# Interface mutations in a minibinder against dihydrofolate reductase

The target was an archaeal dihydrofolate reductase.

Target sequence: MGEIILYIASSLDGFIASEDGSVDWLESVEEPDPEEDYGYQELFERVDTVLMGRKTYEQILGFGEWPYESKRCIVFTREPLAYSDERVEFVDEPAAFLRNLLDDGSAATWLVGGSETASYLLKEGLIRHMIITMLPIVLGGGIHLFQGLEREFRLKLLEMKSYPNSFIQLHYELLKG

Starting binder sequence: MSERNRKGAGFLIHILLQIATAILEKIESGEVKSEEHREQLEEARERLLELIAKLIRLYRESQ

Co-folded model of the target and the binder:
């Protein structure tokens, strides 16, 4: 059965960036083990489909290289006809599209970002799994991981890993309700 | 050595992409009223994109 997986990182207190957008705080955490990938390769091998919002897509265009060449890539935009990219399917009705995709029982789908798309899909009940890497820092403010949810969402812990640099990775399943 | 660098690169690139996207979302939300604050965010986003591009080039060269 196809499932949508959110793979994301945040500070202990739920922020993904400082208020000024700085990432200087990444230098203040213990340096990651260069041999550790925090489950990235395993996730990449598991999924056959990558999905993202328009703003995430536009950031990737600046990379100079497409990082998801082996995957079916879907971009949610309200103006799908304004874009042309043979690597990507542009979609304007995310919930309807995804309900059909998940009914096919294909392999897992990776929701790359951003926060707006993740919040929308969470509210639609379409995100099944959340893999959060918690960094060992309290930012005290900044840009939130989730915004505008309007209700609580309940989670069941499926797996937890701790790392020598004090990173903690949590794999949650979203509960209906 | 180069395989070890490649192992961590995906995670780091993804985190930085997540942050760059969040900054763009904040700028376009209309919540940033100060021109100075908007400029800080744009500069931060530009630096992140340059860092990501550098990481991708380093990853590619290690293959």
């Amino acid at each position: 059965m196809g499932e949508i997986i959110l793979y994301i990182a945040s500070s202990l207190d739920g922020f993904i960036a400082s208020e000024d957008g700085s990432v200087d705080w990444l230098e203040s955490v213990e340096e990651p083990d260069p041999e550790e990938d925090y489950g990235y390769q395993e996730l990449f091998e598991r999924v056959d489909t990558v999905l993202m919002g328009r703003k995430t897509y536009e950031q990737i265009l600046g990379f100079g290289e497409w990082p998801y060449e082996s995957k079916r890539c879907i971009v949610f935009t309200r103006e799908p006809l304004a874009y042309s990219d043979e690597r990507v399917e542009f979609v304007d009705e995310p919930a309807a599209f995804l309900r059909n995709l998940l009914d096919d029982g294909s392999a897992a789908t990776w929701l790359v970002g951003g926060s707006e798309t993740a919040s929308y899909l969470l509210k639609e009940g379409l995100i099944r799994h959340m893999i959060i890497t918690m960094l060992p820092i309290v930012l005290g403010g900044g840009i939130h991981l989730f915004q505008g949810l309007e209700r609580e969402f309940r989670l069941k812990l499926l797996e937890m890993k701790s790392y020598p640099n004090s990173f903690i990775q949590l794999h949650y399943e979203l509960l209906k309700g | 050595m180069s395989e070890r660098n490649r192992k961590g690169a995906g995670f780091l690139i993804h985190i930085l992409l997540q942050i760059a996207t969040a900054i763009l979302e904040k700028i376009e939300s209309g919540e940033v009223k100060s021109e100075e604050h908007r400029e800080q965010l744009e500069e931060a986003r530009e630096r992140l994109l340059e860092l990501i591009a550098k990481l991708i080039r380093l990853y590619r060269e290690s293959q």

None of the binders was made or assayed, so all structures and binding effects described here are predictions.

## Variant 1

K7→R/H37→E/A44→G came out level with the starting design in the prediction. In the binder's first helix, R7 added a salt bridge to target E35. In its second helix, E37 lost the histidine's hydrogen bond to the backbone of target E19, and G44 lost contact with target G21. Gain and losses may have cancelled, and the starting design remained the incumbent.

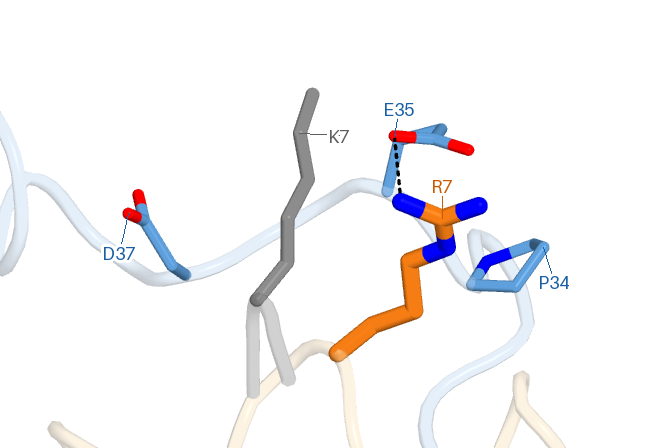
K7→R beside target P34, E35 and D37, with the old side chain gray, the new one orange and target residues blue. Here and below, any dashes link polar atoms that lie close in one sampled model; some don't hold up in repeat predictions, and the text doesn't count them.

## Variant 2

H14→W/Q18→I/A22→W was expected to be a weaker binder and was discarded. Both tryptophans widened the first helix's contacts, W14 reaching target Y40 and Y68, and W22 reaching target S115. However, I18 could not reproduce the glutamine's hydrogen bond to the backbone of target A9, and salt bridges to target E19 and R54 disappeared. These polar losses may have outweighed the added packing.

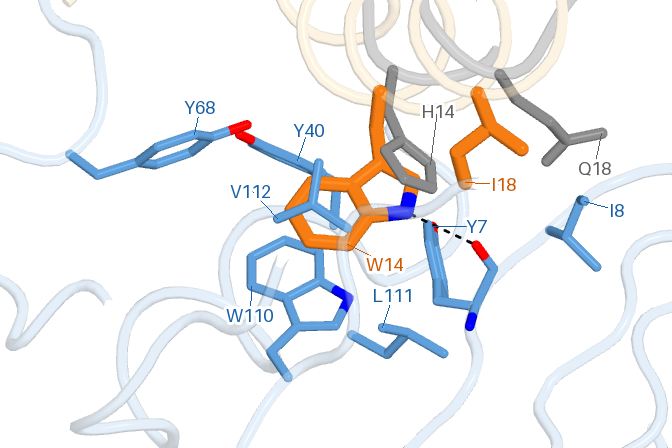
H14→W/Q18→I among target Y7, I8, Y40, Y68, W110 and V112.

## Variant 3

F11→Y/I13→Y/I56→L left predicted binding essentially unchanged and was not retained. Binder Y11 hydrogen-bonded to target T133 but lost target F167, while binder Y13 lay against target F63 and P67 and hydrogen-bonded to Y68. Binder L56 also reached P67. The extra contacts brought no evident advantage.

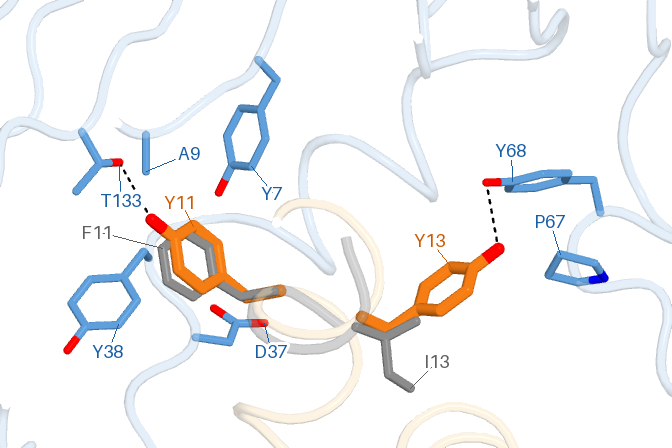
F11→Y/I13→Y near target Y7, Y38, P67, Y68 and T133.

## Variant 4

With I13→M/R60→N, the prediction hardly moved, and the incumbent stayed. Binder I13 had only grazed target F63, so little was lost when methionine found no lasting partner. Near the end of the second helix, N60 replaced a salt bridge to target E65 with a hydrogen bond, apparently an adequate substitute.

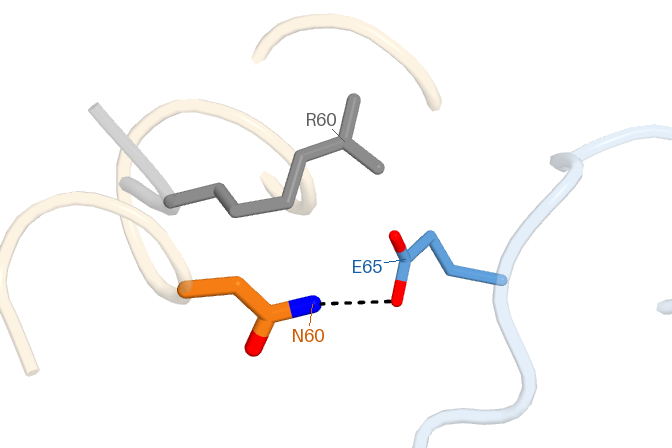
R60→N beside target E65.

## Variant 5

L24→D/A44→Y/R45→S fell far behind in the prediction and was rejected. Binder L24 had rested against target K55, whereas D24 hydrogen-bonded to target Q59. The short S45 lost the arginine's bond to that same glutamine, and Y44 extended to target S22. Lost nonpolar contact and rearranged bonding around Q59 may have been costly, although no mutation was tested alone.

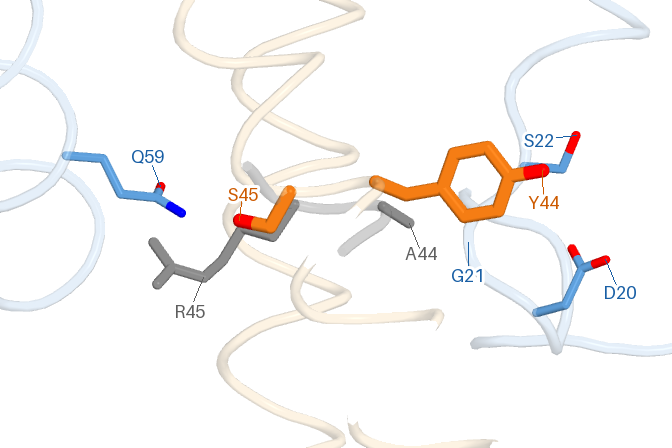
A44→Y/R45→S with target D20, G21, S22 and Q59.

## Variant 6

L24→I/E25→T/I56→V was expected to bind about as well as the incumbent, which was kept. Binder I24 preserved contact with target K55, while V56 lost target F63. T25 gave up hydrogen bonds to the backbone of target S115 and E116, but removing a negative charge beside E116 may have compensated.

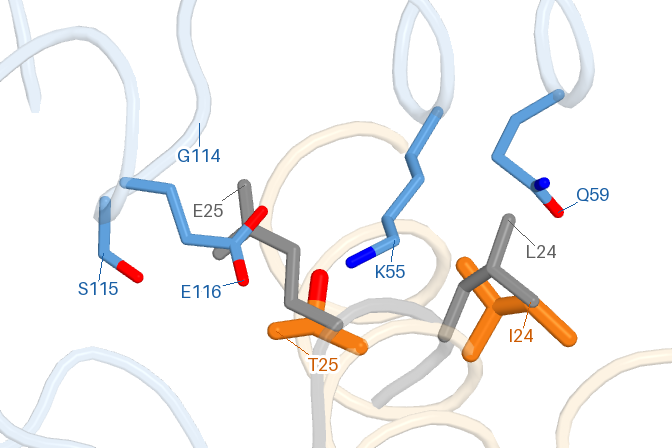
L24→I/E25→T near target K55, Q59, S115 and E116.

## Variant 7

G8→E/H14→L/I23→N made no appreciable difference to the prediction and was set aside. Binder L14 lost the hydrogen bond to the backbone of target Y7 but sat among the target's aromatic Y7, Y40 and W110, suggesting that nonpolar contact could suffice there. Binder N23 gained a bond to the backbone of target G21, while E8 brought a like charge near target E31.

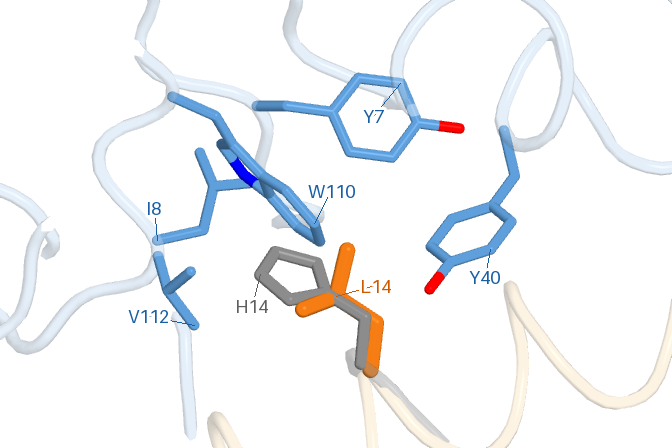
H14→L among target Y7, Y40, W110 and V112.

## Variant 8

F11→T/I19→V/E28→R came out behind in the prediction and was dropped. Binder F11 had nestled among target Y7, Y38, T133 and F167, whereas threonine only hydrogen-bonded to the backbone of target D37. The charge reversal at binder position 28 replaced salt bridges to target R54 and K55 with likely repulsion, despite a new bridge to target E58. Either change could have been responsible; V19 kept its contact with target V23.

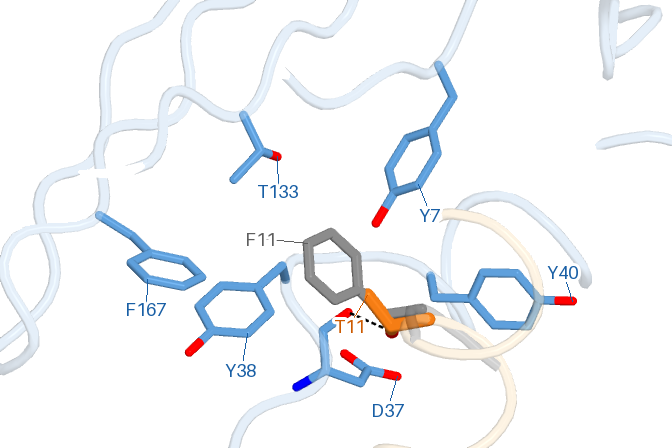
F11→T with target Y7, D37, Y38, T133 and F167.

## Variant 9

For L17→I/A20→V/L48→E, the prediction was a tie, leaving the incumbent in place. Binder I17 held target I60 and F63 and exchanged T56 and Q59 for V112, while binder V20 took up contact with Q59. In the second helix, E48 stayed against target V23 and hydrogen-bonded to its backbone, which may have helped accommodate the charge.

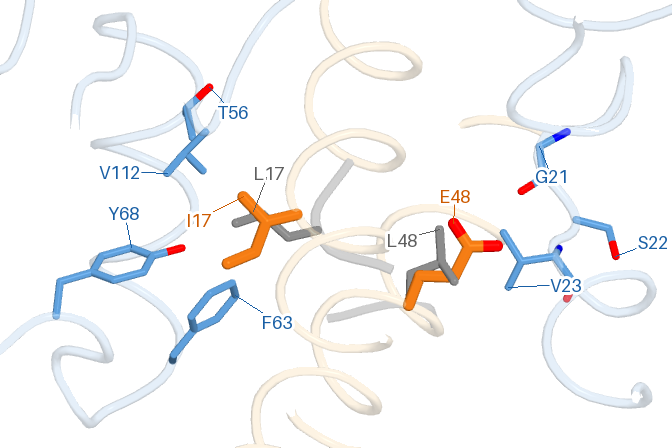
L17→I/L48→E near target V23, T56, F63 and V112.

## Variant 10

G10→K/L17→F was expected to be neither a stronger nor a weaker binder and was not adopted. Binder F17 met the same target residues as leucine, namely T56, Q59, I60 and F63, so the ring found no new partner. Binder K10 reached target Y40, but T21 and E25 lost contact with target K55.

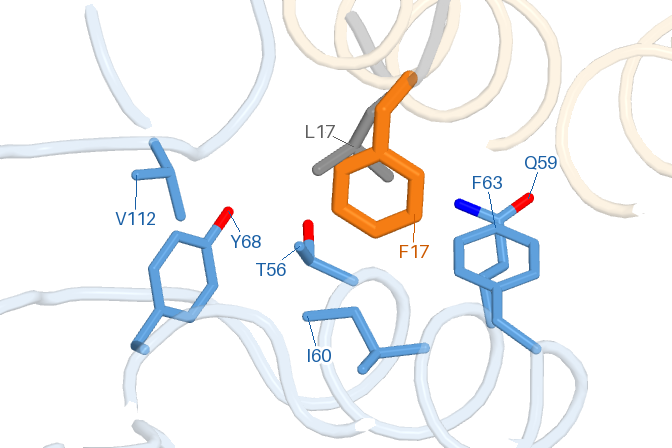
L17→F among target T56, Q59, I60 and F63.

## Variant 11

Q18→F/I19→V/A44→N came out ahead in the prediction and became the incumbent. Binder Q18 had touched target I8 and hydrogen-bonded to the backbone of A9. Phenylalanine surrendered that bond but filled a pocket lined by target L6, I8, I16, G113 to S115, A118 and L145. Binder V19 added contact with target I16, and N44 bonded to the backbone of target D20. A ring in this largely nonpolar pocket was a plausible source of the gain, though its contribution was not isolated.

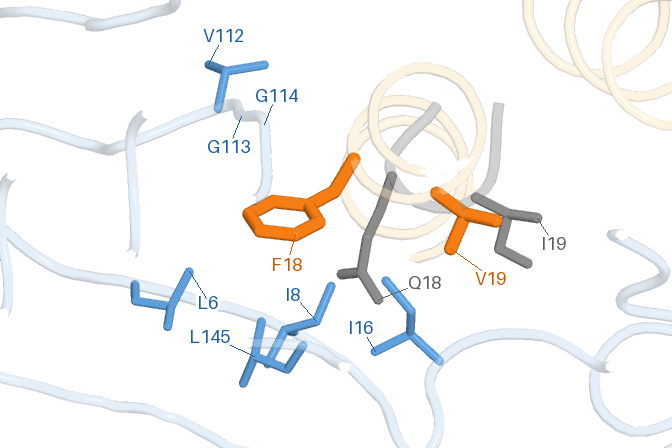
Q18→F/I19→V with target L6, I8, I16, G113, G114 and L145.

## Variant 12

V19→Y/R45→M/R60→E matched the new incumbent in the prediction and was not carried forward. Binder Y19 reached target W25 and hydrogen-bonded to the backbone of A9. This may have offset losses in the second helix, where M45 could not bond to target Q59 and E60 faced target E65 with a like charge instead of a salt bridge.

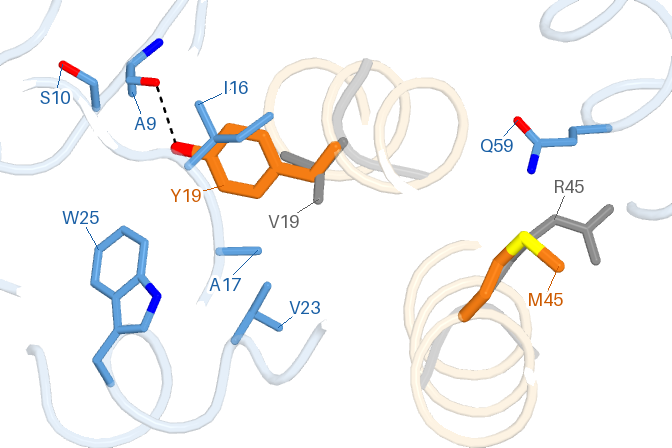
V19→Y/R45→M near target A9, I16, W25 and Q59.

## Variant 13

L12→W/I15→F was expected to be a stronger binder, and both mutations joined the incumbent. Binder L12 had merely brushed target L26, whereas tryptophan spanned target L26, V29, E31 and F167 and hydrogen-bonded to E31. One helical turn along, F15 kept target A9 and traded Y7 and I8 for I16 and L26. The binder's M1 and S2 also gained backbone hydrogen bonds to the target. Together, the larger rings probably covered surface that the aliphatic side chains had left open.

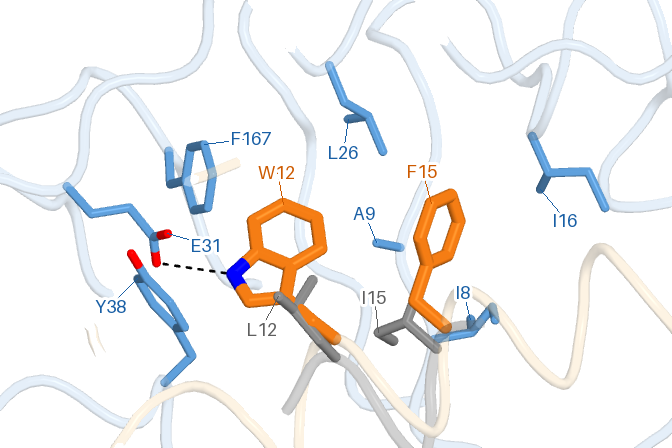
L12→W/I15→F among target A9, I16, L26, E31 and F167.

## Variant 14

L41→I/L48→P trailed the incumbent in the prediction and was discarded. Binder I41 still touched target D20, and P48 still touched target V23, so these contacts did not explain the result. Proline lacks a backbone amide hydrogen and may have distorted the second helix, consistent with binder R45, L49 and R60 each losing some packing.

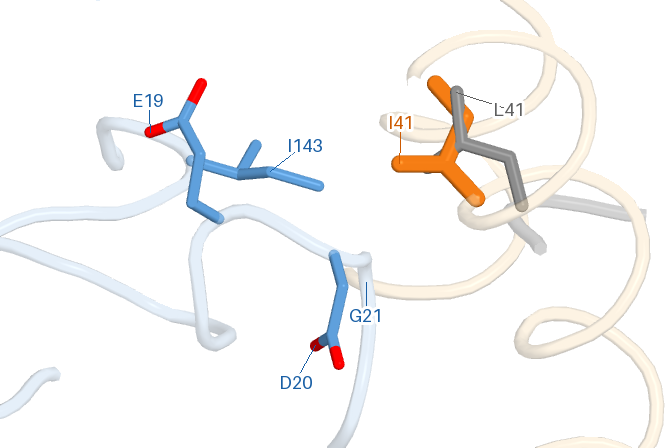
L41→I beside target E19, D20, G21 and I143.

## Variant 15

F11→V/F18→M gave a weaker predicted binder, so the incumbent stood. Binder V11 touched target D37 and Y40 instead of the site formed by Y7, A9, Y38, T133 and F167. Binder M18 retained target G113, G114 and L145 but lost I8, I16 and S115. As both replacements were hydrophobic, ring size and shape probably mattered at one or both positions.

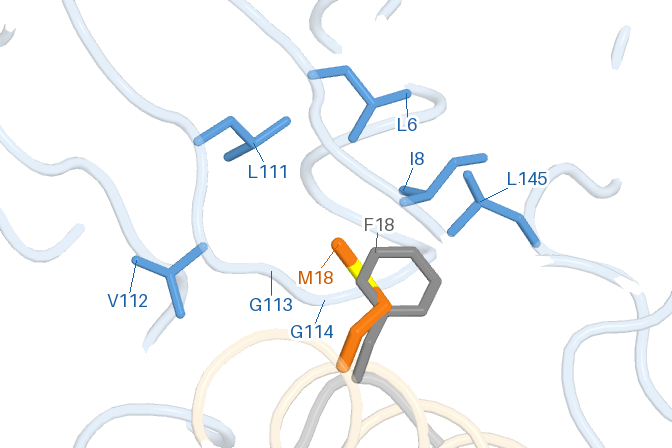
F18→M with target L6, I8, G113, G114 and L145.

## Variant 16

W12→Y/F18→Y/I52→P came out behind in the prediction and was not kept. Binder Y12 lost the tryptophan's broad contacts and its bond to target E31. Y18 retained its pocket and hydrogen-bonded to the backbone of target L145, while P52 still met target F63. Losing the indole, burying a hydroxyl or placing proline within a helix could each have contributed.

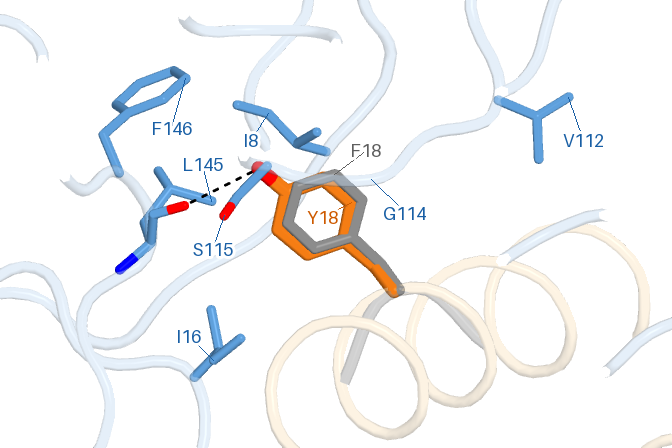
F18→Y among target I8, I16, G114, S115 and L145.

## Variant 17

N44→R/R45→A/R60→K was expected to be a weaker binder and was rejected. Binder R44 exchanged a backbone hydrogen bond for salt bridges to target D20 and D24, and K60 preserved the bridge to target E65. However, A45 lost target Q59, and the binder's N-terminus lost bonds to target L26 and E31. The new bridges apparently did not repay these losses.

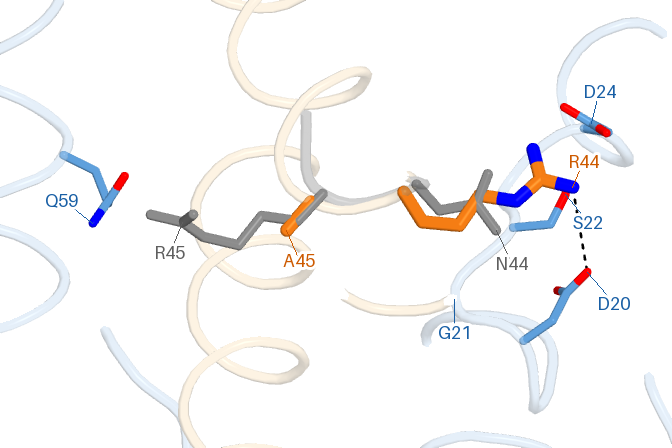
N44→R/R45→A near target D20, S22, D24 and Q59.

## The final design and the target's preferences

The best design was variant 13, which carried L12→W/I15→F/Q18→F/I19→V/A44→N. It came out far ahead of the starting design in the prediction, with a confidently modelled interface.

Final binder sequence: MSERNRKGAGFWIHFLLFVATAILEKIESGEVKSEEHREQLEENRERLLELIAKLIRLYRESQ

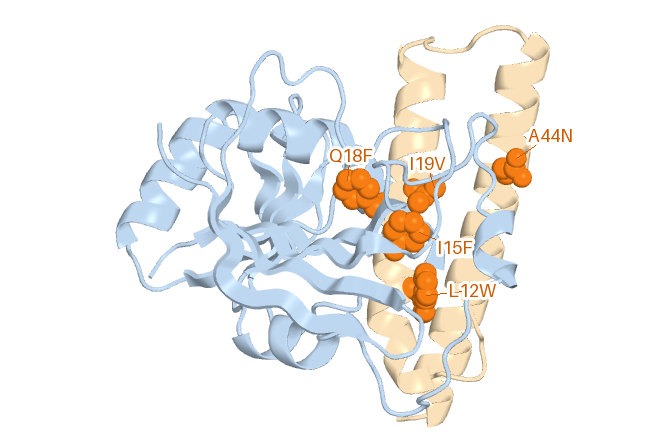
The final complex, with the target pale blue, the binder pale orange and side chains that differ from the start as orange spheres.

The predictions favored large aromatic side chains along the binder's first helix: F11 against target Y7, Y38 and F167; W12 across target L26, V29 and E31; F15 against target A9, I16 and L26; and F18 among target I8, I16 and L145. Because mutations arrived in groups, their individual shares remained uncertain.

Around this core, the favored binder had a small nonpolar residue at 19, an aliphatic one at 24 beside target K55, and an acid at 28 facing target R54 and K55. Hydrogen-bond donors at 44 and 45 served the target's D20 backbone and Q59. Binder positions 13, 17, 56 and 60 tolerated substitution without evident benefit.

The predictions argued against combinations that shrank the core aromatics, put proline in the second helix, reversed the charge at 28 or placed aspartate at 24. Bulk alone was insufficient, as the variants with tryptophan at 14 and 22 or tyrosine at 44 fell behind; the favored new rings were those at 12, 15 and 18, facing largely nonpolar target surface.